Target, a Vibrio ATPase (possibly one domain of it): MQLRNSLDWGYELKLANASGDTESVSNCKDLATANSAGFTAAKAYEYGTFKAYLTQCQTWSEMAKLTASKRSYISKFKLDDSFPSLAPSALAFVISNESAEKAKTLSTWDEADHIQRTHVSSEVRAEYFDATDGFQVITIVAKGDYNADGIEDIVIEKENSVLSGSYSSSHGYVLTRMSEQALFKVLAEW

Starting design, a 91-residue minibinder: MVYILNPPYSLVFWFKQIMFGAKKSLKAAKKVKKTAKKYFKEEYGEKSKKASKLLDEFMKLIEKNEDNLDKFFKDLEIMRKLSKKFEKAEK

Folding the sequences together gives this model.
Amino acid sequence: MQLRNSLDWGYELKLANASGDTESVSNCKDLATANSAGFTAAKAYEYGTFKAYLTQCQTWSEMAKLTASKRSYISKFKLDDSFPSLAPSALAFVISNESAEKAKTLSTWDEADHIQRTHVSSEVRAEYFDATDGFQVITIVAKGDYNADGIEDIVIEKENSVLSGSYSSSHGYVLTRMSEQALFKVLAEW
Amino acid sequence: MVYILNPPYSLVFWFKQIMFGAKKSLKAAKKVKKTAKKYFKEEYGEKSKKASKLLDEFMKLIEKNEDNLDKFFKDLEIMRKLSKKFEKAEK
């Protein structure tokens, strides 16, 4: 897979560092370089957009590492209402340090967020509504062997928001499953 | 075998970038749309016509909803219309 990290988005993202220096980027390569140098969103209202670009660019970089698997425990897996009880608590939509610490003591995403309703929009995309006004979307981006153990893994993106406000977050994960009945485990997140 | 289910720079990506642009201004959204159309033309040649048409139609929806973009994007993101349609079909 060719990453095309210099491809222009057509969108100019303004960044700043702690010293107040500013920079604008419009592709993944320049974003990665600026972020490594301590640059993040220049304006608070653009932080969600900045994280979305950072997550997308990182997801493409991580999925380029996939190789052909030898065995899969996810061939029958579907994004449906059962997935939150199979997914690790690392997926939890956490807004505070308190909820983040509570999630670490739990095993699954569902234990942390109490998913109330699921809407499956395609074989690769599902929307989950939690108990506290959260709207959480899972997208399966790619499948393959990420860590060279021969077992098929999945690369997902998770987009979170609140229904009654403007807060949002975006994350990427590589998940593995070591048997057809096992919980998913996190191999990587960003 | 490696399965790429959501490839880089897909139509979904470009729709999201147009949305980011629209939160700044219609001018910013139009610039992203122009870049997206250039991308599809360069990558797919004549096969890009359907993608280009969908980008134009999405921009028209943004312009039509200019006065309430936050609600429009929130509704698209949570798929409320599809949820209501899906729930109705199950009855």

The site spanned the target's N-terminal loop (Met1 to Glu12), a helical face bearing Tyr53, Trp60 and Met63, and a strand around Val141. The binder laid its own N-terminal loop along that strand and set helices 1 and 2 against the target's helical face and loop. All structures and binding outcomes here were estimated by computation, and none was measured.

## Design 1: N6P/K74Q

Judged against the starting sequence, the first working design, N6P/K74Q gave greatly diminished predicted binding. No reliable pose emerged. Binder Asn6 had made a backbone hydrogen bond with target Val141, and binder Lys74 had bonded to the backbone of target Gly165. Proline lacks an amide hydrogen and restricts the backbone, so it may have disrupted the strand pairing, though neither replacement was isolated.

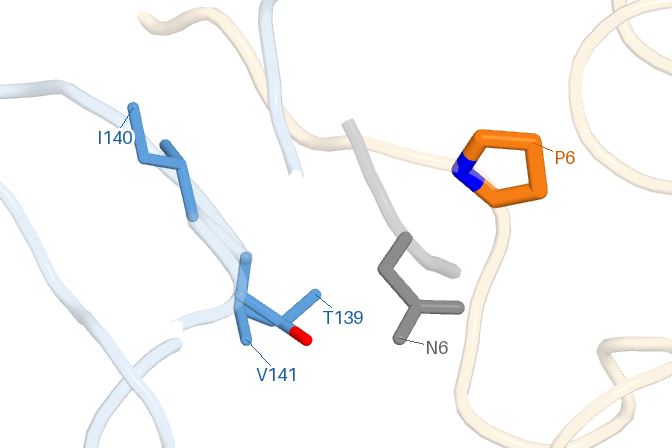
N6P beside Thr139, Ile140 and Val141, with the old side chain gray, the new one orange and target residues blue. Dashes in these pictures mark polar contacts in a single prediction; the text goes by what most predictions agree on, which may be fewer bonds.

## Design 2: V2A/I4A

Predicted affinity for V2A/I4A was severely compromised. In the binder's loop, Val2 had rested on target Leu66 and Thr67, and Ile4 on target Met63. With alanine at both, the complex could not be modelled confidently, suggesting that nonpolar bulk at one or both positions held the loop down.

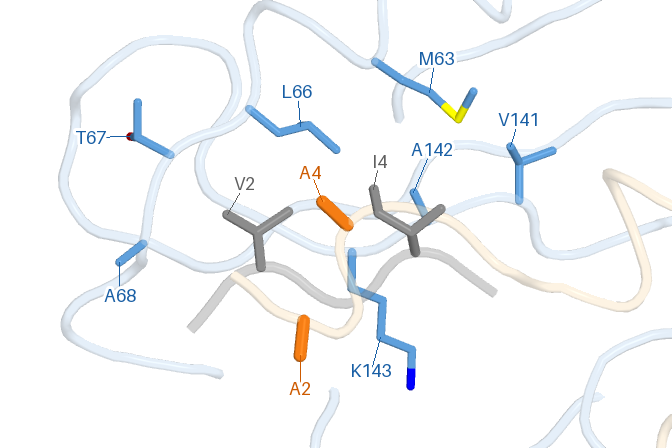
V2A and I4A near target Met63, Leu66, Thr67 and Val141 to Lys143.

## Design 3: L5Y

L5Y, in the same loop, had a neutral influence on predicted binding and was not kept. Tyrosine preserved the leucine's packing against target Val124, Ile140 and Lys143 and its backbone bond to Val141, while adding side contacts with Val141 and Ala142. The ring fitted without evident benefit.

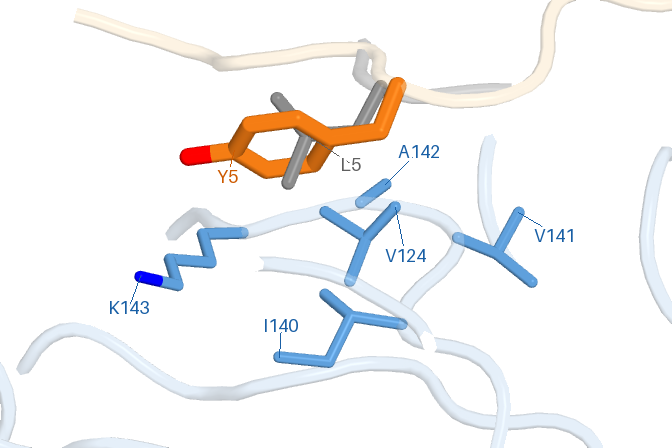
L5Y with target Val124 and Ile140 to Lys143.

## Design 4: Y9V/I78H

Between the working design and Y9V/I78H, the predicted better binder was the working design, by far. Binder Tyr9 had lain against target Arg4, Leu7 and Trp60 and hydrogen-bonded to the Arg4 backbone. Valine met only target Thr139, in a shifted pose where binder Asn6 lost Val141. Position 78 made no consistent contact either way, so the lost ring was the likelier cause, although histidine could have disturbed the binder's fold.

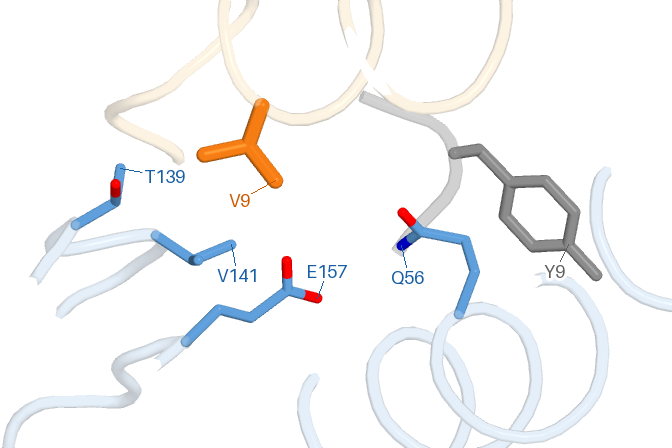
Y9V near target Gln56, Thr139, Val141 and Glu157, with the old binder superposed on the new pose.

## Design 5: K24L

Compared with the working design, K24L conferred essentially no change in predicted binding and was set aside. On binder helix 1, leucine still touched target Tyr11 but could not make the lysine's hydrogen bond to the Glu12 backbone. That bond appeared dispensable, or was offset by a new salt bridge from binder Arg80 to target Glu127.

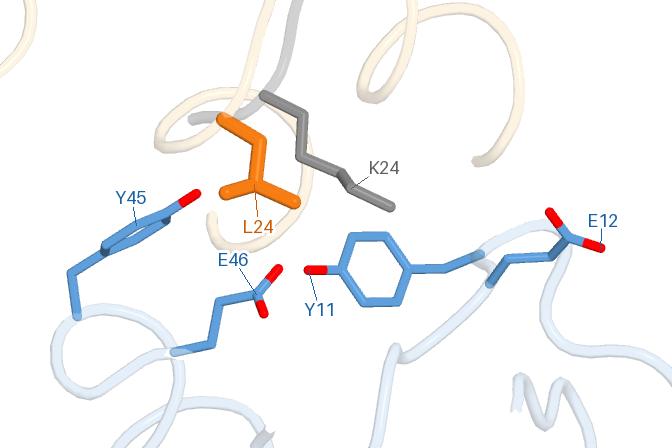
K24L with target Tyr11, Glu12, Tyr45 and Glu46.

## Design 6: P8L/W14L

For P8L/W14L, computed affinity fell sharply, and no dependable pose was found. Binder Pro8 had nestled against target Met1, Trp60 and Met63, while binder Trp14 covered target Leu7 and Trp9. Leucine kept both positions hydrophobic but offered neither proline's rigidity nor tryptophan's broad face, so shape probably mattered at one or both.

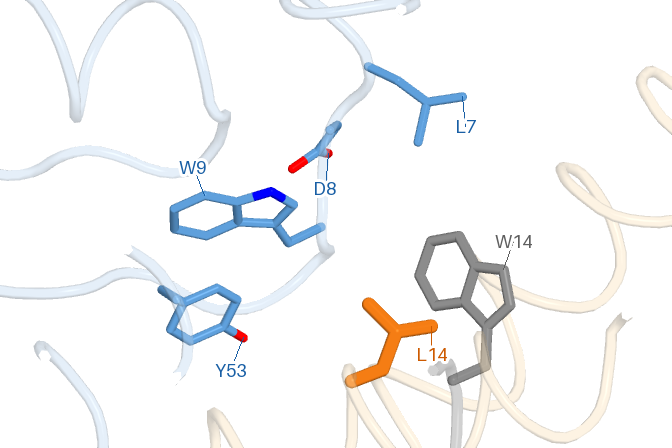
W14L near target Leu7 to Trp9 and Tyr53, with the variant superposed on the earlier pose.

## Design 7: I78F

I78F, in binder helix 5, neither favored nor disfavored predicted binding and was not retained. Neither side chain held a contact with the target, so the added ring apparently had no partner to engage.

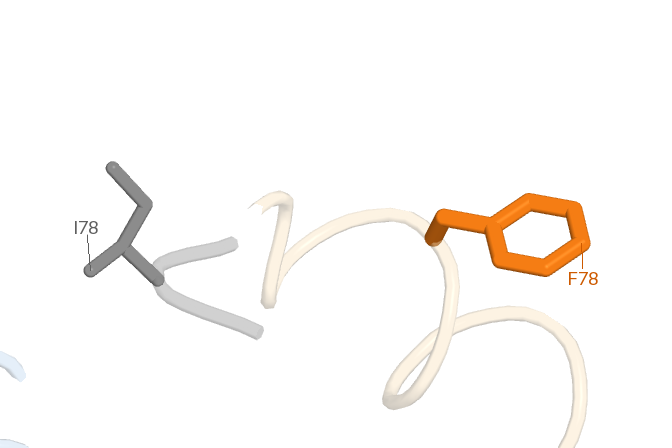
I78F, with the old binder superposed on the new pose and no target residue close enough to draw.

## Design 8: V32F/E43S

Of the working design and V32F/E43S, the former was predicted to bind better. On binder helix 2, Phe32 met target Gly10 and Tyr11 as valine had, but neighboring Thr35 lost target Asp8 and Gly10, and binder Lys24 lost its bond to target Glu12. Ser43 reduced a salt bridge with target Arg4 to a hydrogen bond. Either crowding by the ring or the missing charge could have explained the decline.

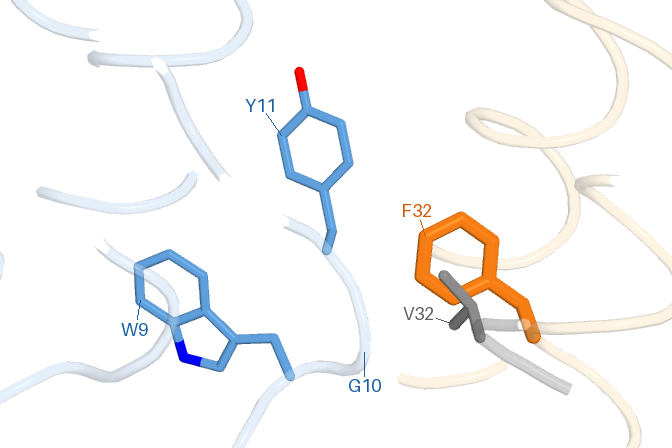
V32F against target Trp9, Gly10 and Tyr11.

## Design 9: I4P/L82F

Relative to the working design, I4P/L82F greatly diminished modelled binding. Binder Pro4 lost the isoleucine's contact with target Met63, and the pose moved. Binder Val2, Tyr3 and Leu5 also lost, respectively, target Thr67, the backbone bond to Lys143, and Ile140. Position 82 had no lasting target contact before or after, which pointed to proline unseating the loop, without proving it.

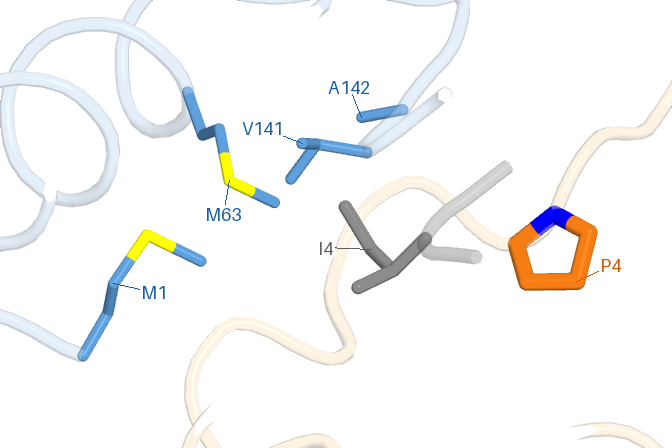
I4P among target Met1, Met63, Val141 and Ala142.

## Design 10: I4T/E77Y

Expected affinity for I4T/E77Y was badly compromised, with no credible pose. Threonine is branched like isoleucine but smaller and polar, a poorer partner for target Met63. Binder Glu77 had made no regular target contact. Every replacement of Ile4 so far had accompanied a large predicted loss, though always alongside another change.

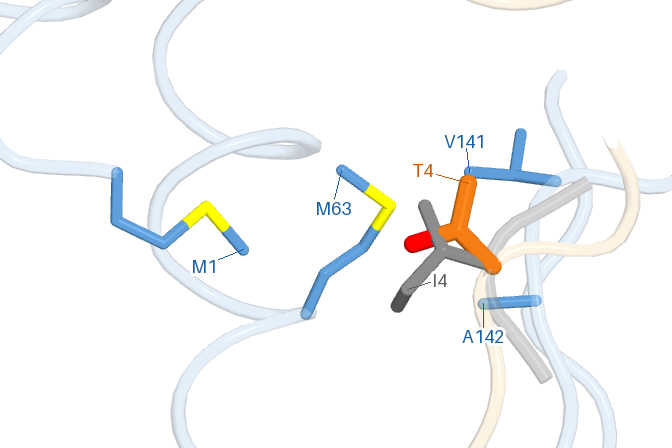
I4T with target Met1, Met63, Val141 and Ala142.

## Design 11: K74L

K74L, in binder helix 4, was neutral for predicted binding and was not adopted. Leucine gave up the hydrogen bond to the target Gly165 backbone and only grazed Phe135 and Leu163. This tolerance suggested that N6P had been the more damaging part of design 1.

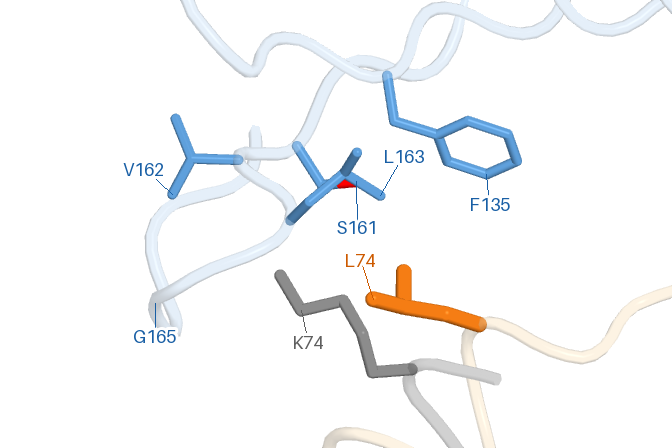
K74L near target Phe135, Ser161 to Leu163 and Gly165.

## Design 12: Q17N/T35V

Between the working design and Q17N/T35V, the predicted better binder was the variant, which became the working design. Binder Asn17 kept the glutamine's hydrogen bond and packing with target Tyr53 and added a bond to the Trp9 backbone. Binder Val35 retained target Asp8 and Gly10 but released Trp9, while binder Phe13 gained target Tyr53. The shorter amide may have bridged loop and helix more snugly, or valine may have suited the packing better than polar threonine; the two were not separated.

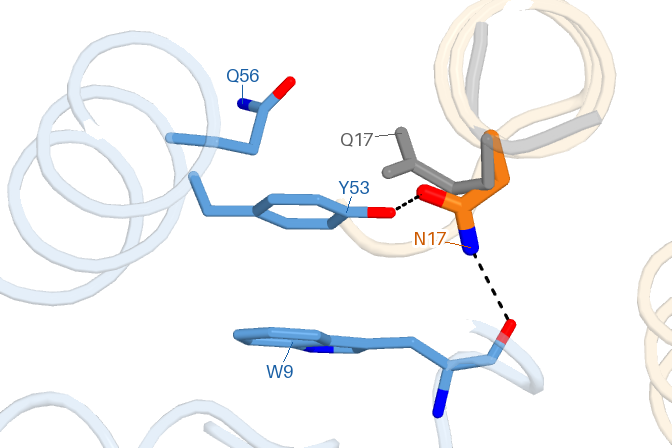
Q17N with target Trp9, Tyr53 and Gln56.

## Design 13: Y9M/N17D

Judged against the new working design, Y9M/N17D conferred far weaker predicted binding and left the pose unresolved. At binder position 9, methionine lacked the ring and hydroxyl that had suited target Arg4, Leu7 and Trp60. At 17, aspartate could not donate a side-chain hydrogen bond and placed a charge beside target Trp9 and Tyr53. Either could have been responsible.

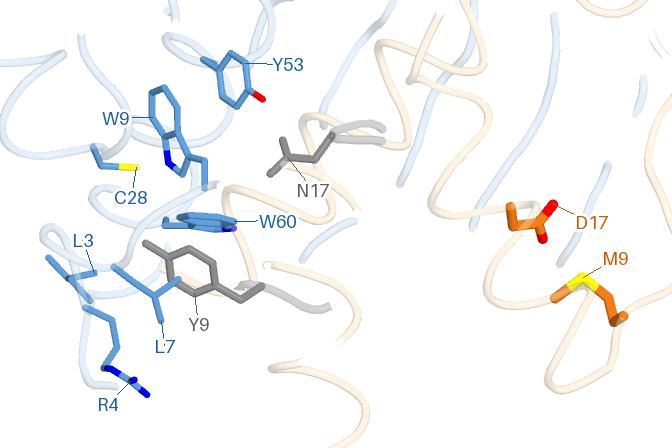
Y9M and N17D near target Arg4, Leu7, Trp9, Tyr53 and Trp60, with the variant superposed on the earlier pose.

## Design 14: V32D/E87Y

Predicted affinity for V32D/E87Y dropped steeply, and the binder could not be placed with confidence. Asp32 put a carboxylate where valine had lain against target Gly10 and Tyr11, probably a costly place to bury charge. Binder Tyr87 also replaced a glutamate that had hydrogen-bonded to target Ser122, so the cause remained uncertain.

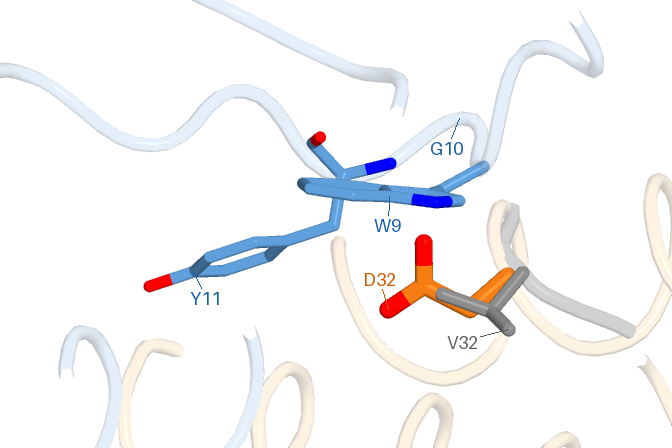
V32D beside target Trp9, Gly10 and Tyr11.

## Design 15: K16R

K16R, on binder helix 1, had no appreciable influence on predicted binding, and lysine stayed. Both residues formed a salt bridge with target Glu159, so either positive side chain seemed to serve.

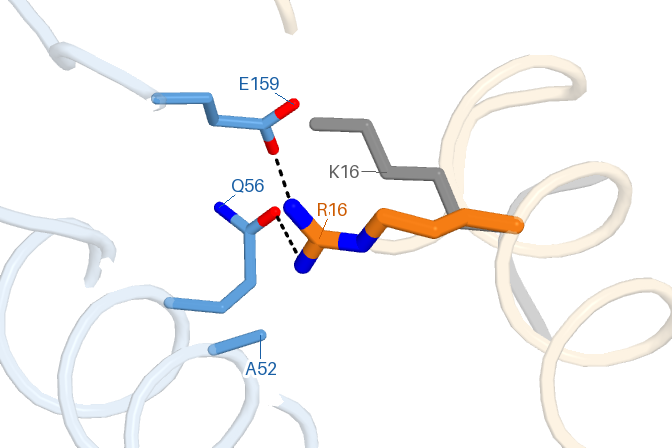
K16R with target Ala52, Gln56 and Glu159.

## Design 16: L5V/F13M

Of the working design and L5V/F13M, the working design was expected to bind much better. Binder Val5 kept its backbone bond to target Val141 but no longer reached Ile140 or Lys143. Binder Met13 retained target Gln56 and Trp60 but lost the aromatic partners Trp9 and Tyr53. Backbone-directed bonds from binder Asn6 and Tyr9 also disappeared, suggesting that thinner packing at one or both sites had loosened the loop.

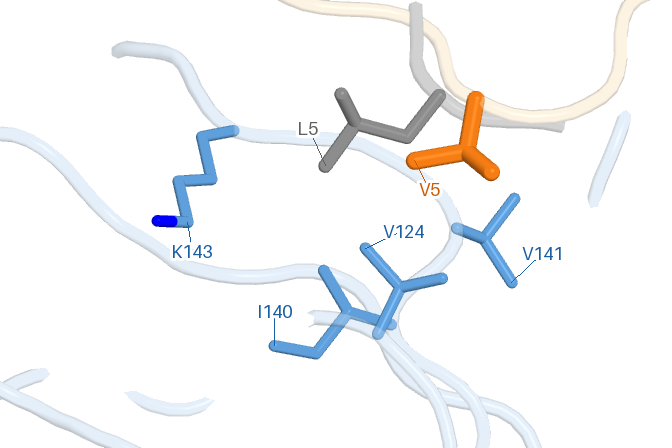
L5V with target Val124, Ile140, Val141 and Lys143.

## Design 17: S83Y

Compared with the working design, S83Y conferred improved predicted binding and was carried forward. On binder helix 5, serine had scarcely reached target Arg125, whereas tyrosine packed against it. An aromatic face suits arginine's long chain and flat, charged end, which plausibly explained the gain, even as binder Leu5 lost contact with target Lys143.

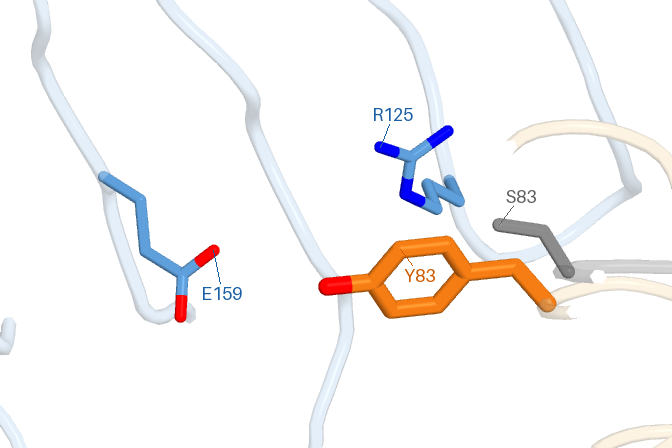
S83Y with target Arg125 and Glu159.

## Design 18: G21Y/K31N

Computed affinity for G21Y/K31N was heavily compromised. Binder Tyr21 packed against target Tyr11, and binder Asn31 bonded to the target Gly10 backbone, where the old residues had made only glancing contact. However, binder Phe20 lost target Tyr11 and Ala52, and binder Lys24 lost its bond to target Glu12. A ring in glycine's place may have displaced these established contacts, though K31N could have contributed.

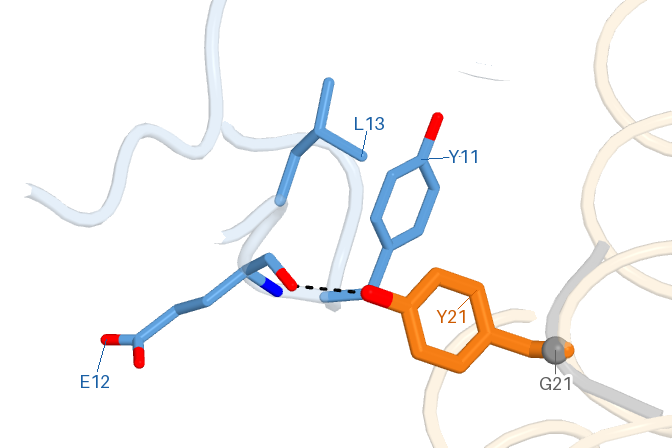
G21Y beside target Tyr11, Glu12 and Leu13.

## What the target favored

The best design was design 17, carrying Q17N/T35V/S83Y, with a confidently modelled interface and far better predicted binding than the start.

Final sequence: MVYILNPPYSLVFWFKNIMFGAKKSLKAAKKVKKVAKKYFKEEYGEKSKKASKLLDEFMKLIEKNEDNLDKFFKDLEIMRKLYKKFEKAEK

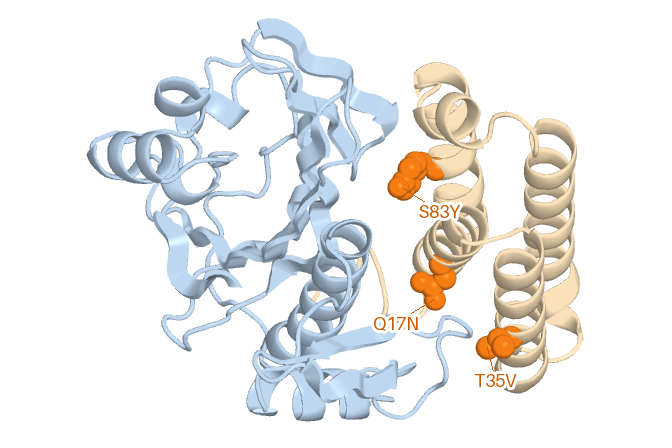
The final complex, with the target pale blue, the binder pale orange and side chains that differ from the start as orange spheres.

The predictions favored a binder loop paired by its backbone with target Val141 and Lys143, with nonpolar Val2 and Ile4 on the adjoining Leu66 and Met63, leucine or tyrosine at 5, and Pro8 against Trp60. They favored retaining the binder's aromatic Tyr9, Phe13, Trp14 and Phe20 across target Leu7, Trp9, Tyr11, Tyr53 and Trp60. Much of this evidence came from paired replacements.

Along the target's N-terminal loop, the preferred combination was a short neutral amide at binder 17, glycine at 21, valines at 32 and 35, and glutamate at 43 facing Arg4. Either lysine or arginine at 16 suited target Glu159. The only gain isolated to one replacement came from tyrosine at 83, against target Arg125. Binder positions 24, 74 and 78 tolerated hydrophobic replacements without predicted benefit.

The predictions argued against proline at binder 4 or 6, smaller side chains in the loop and aromatic cluster, negative charge at 17 or 32, and large rings at 21 or 32, where added bulk coincided with the loss of neighboring contacts.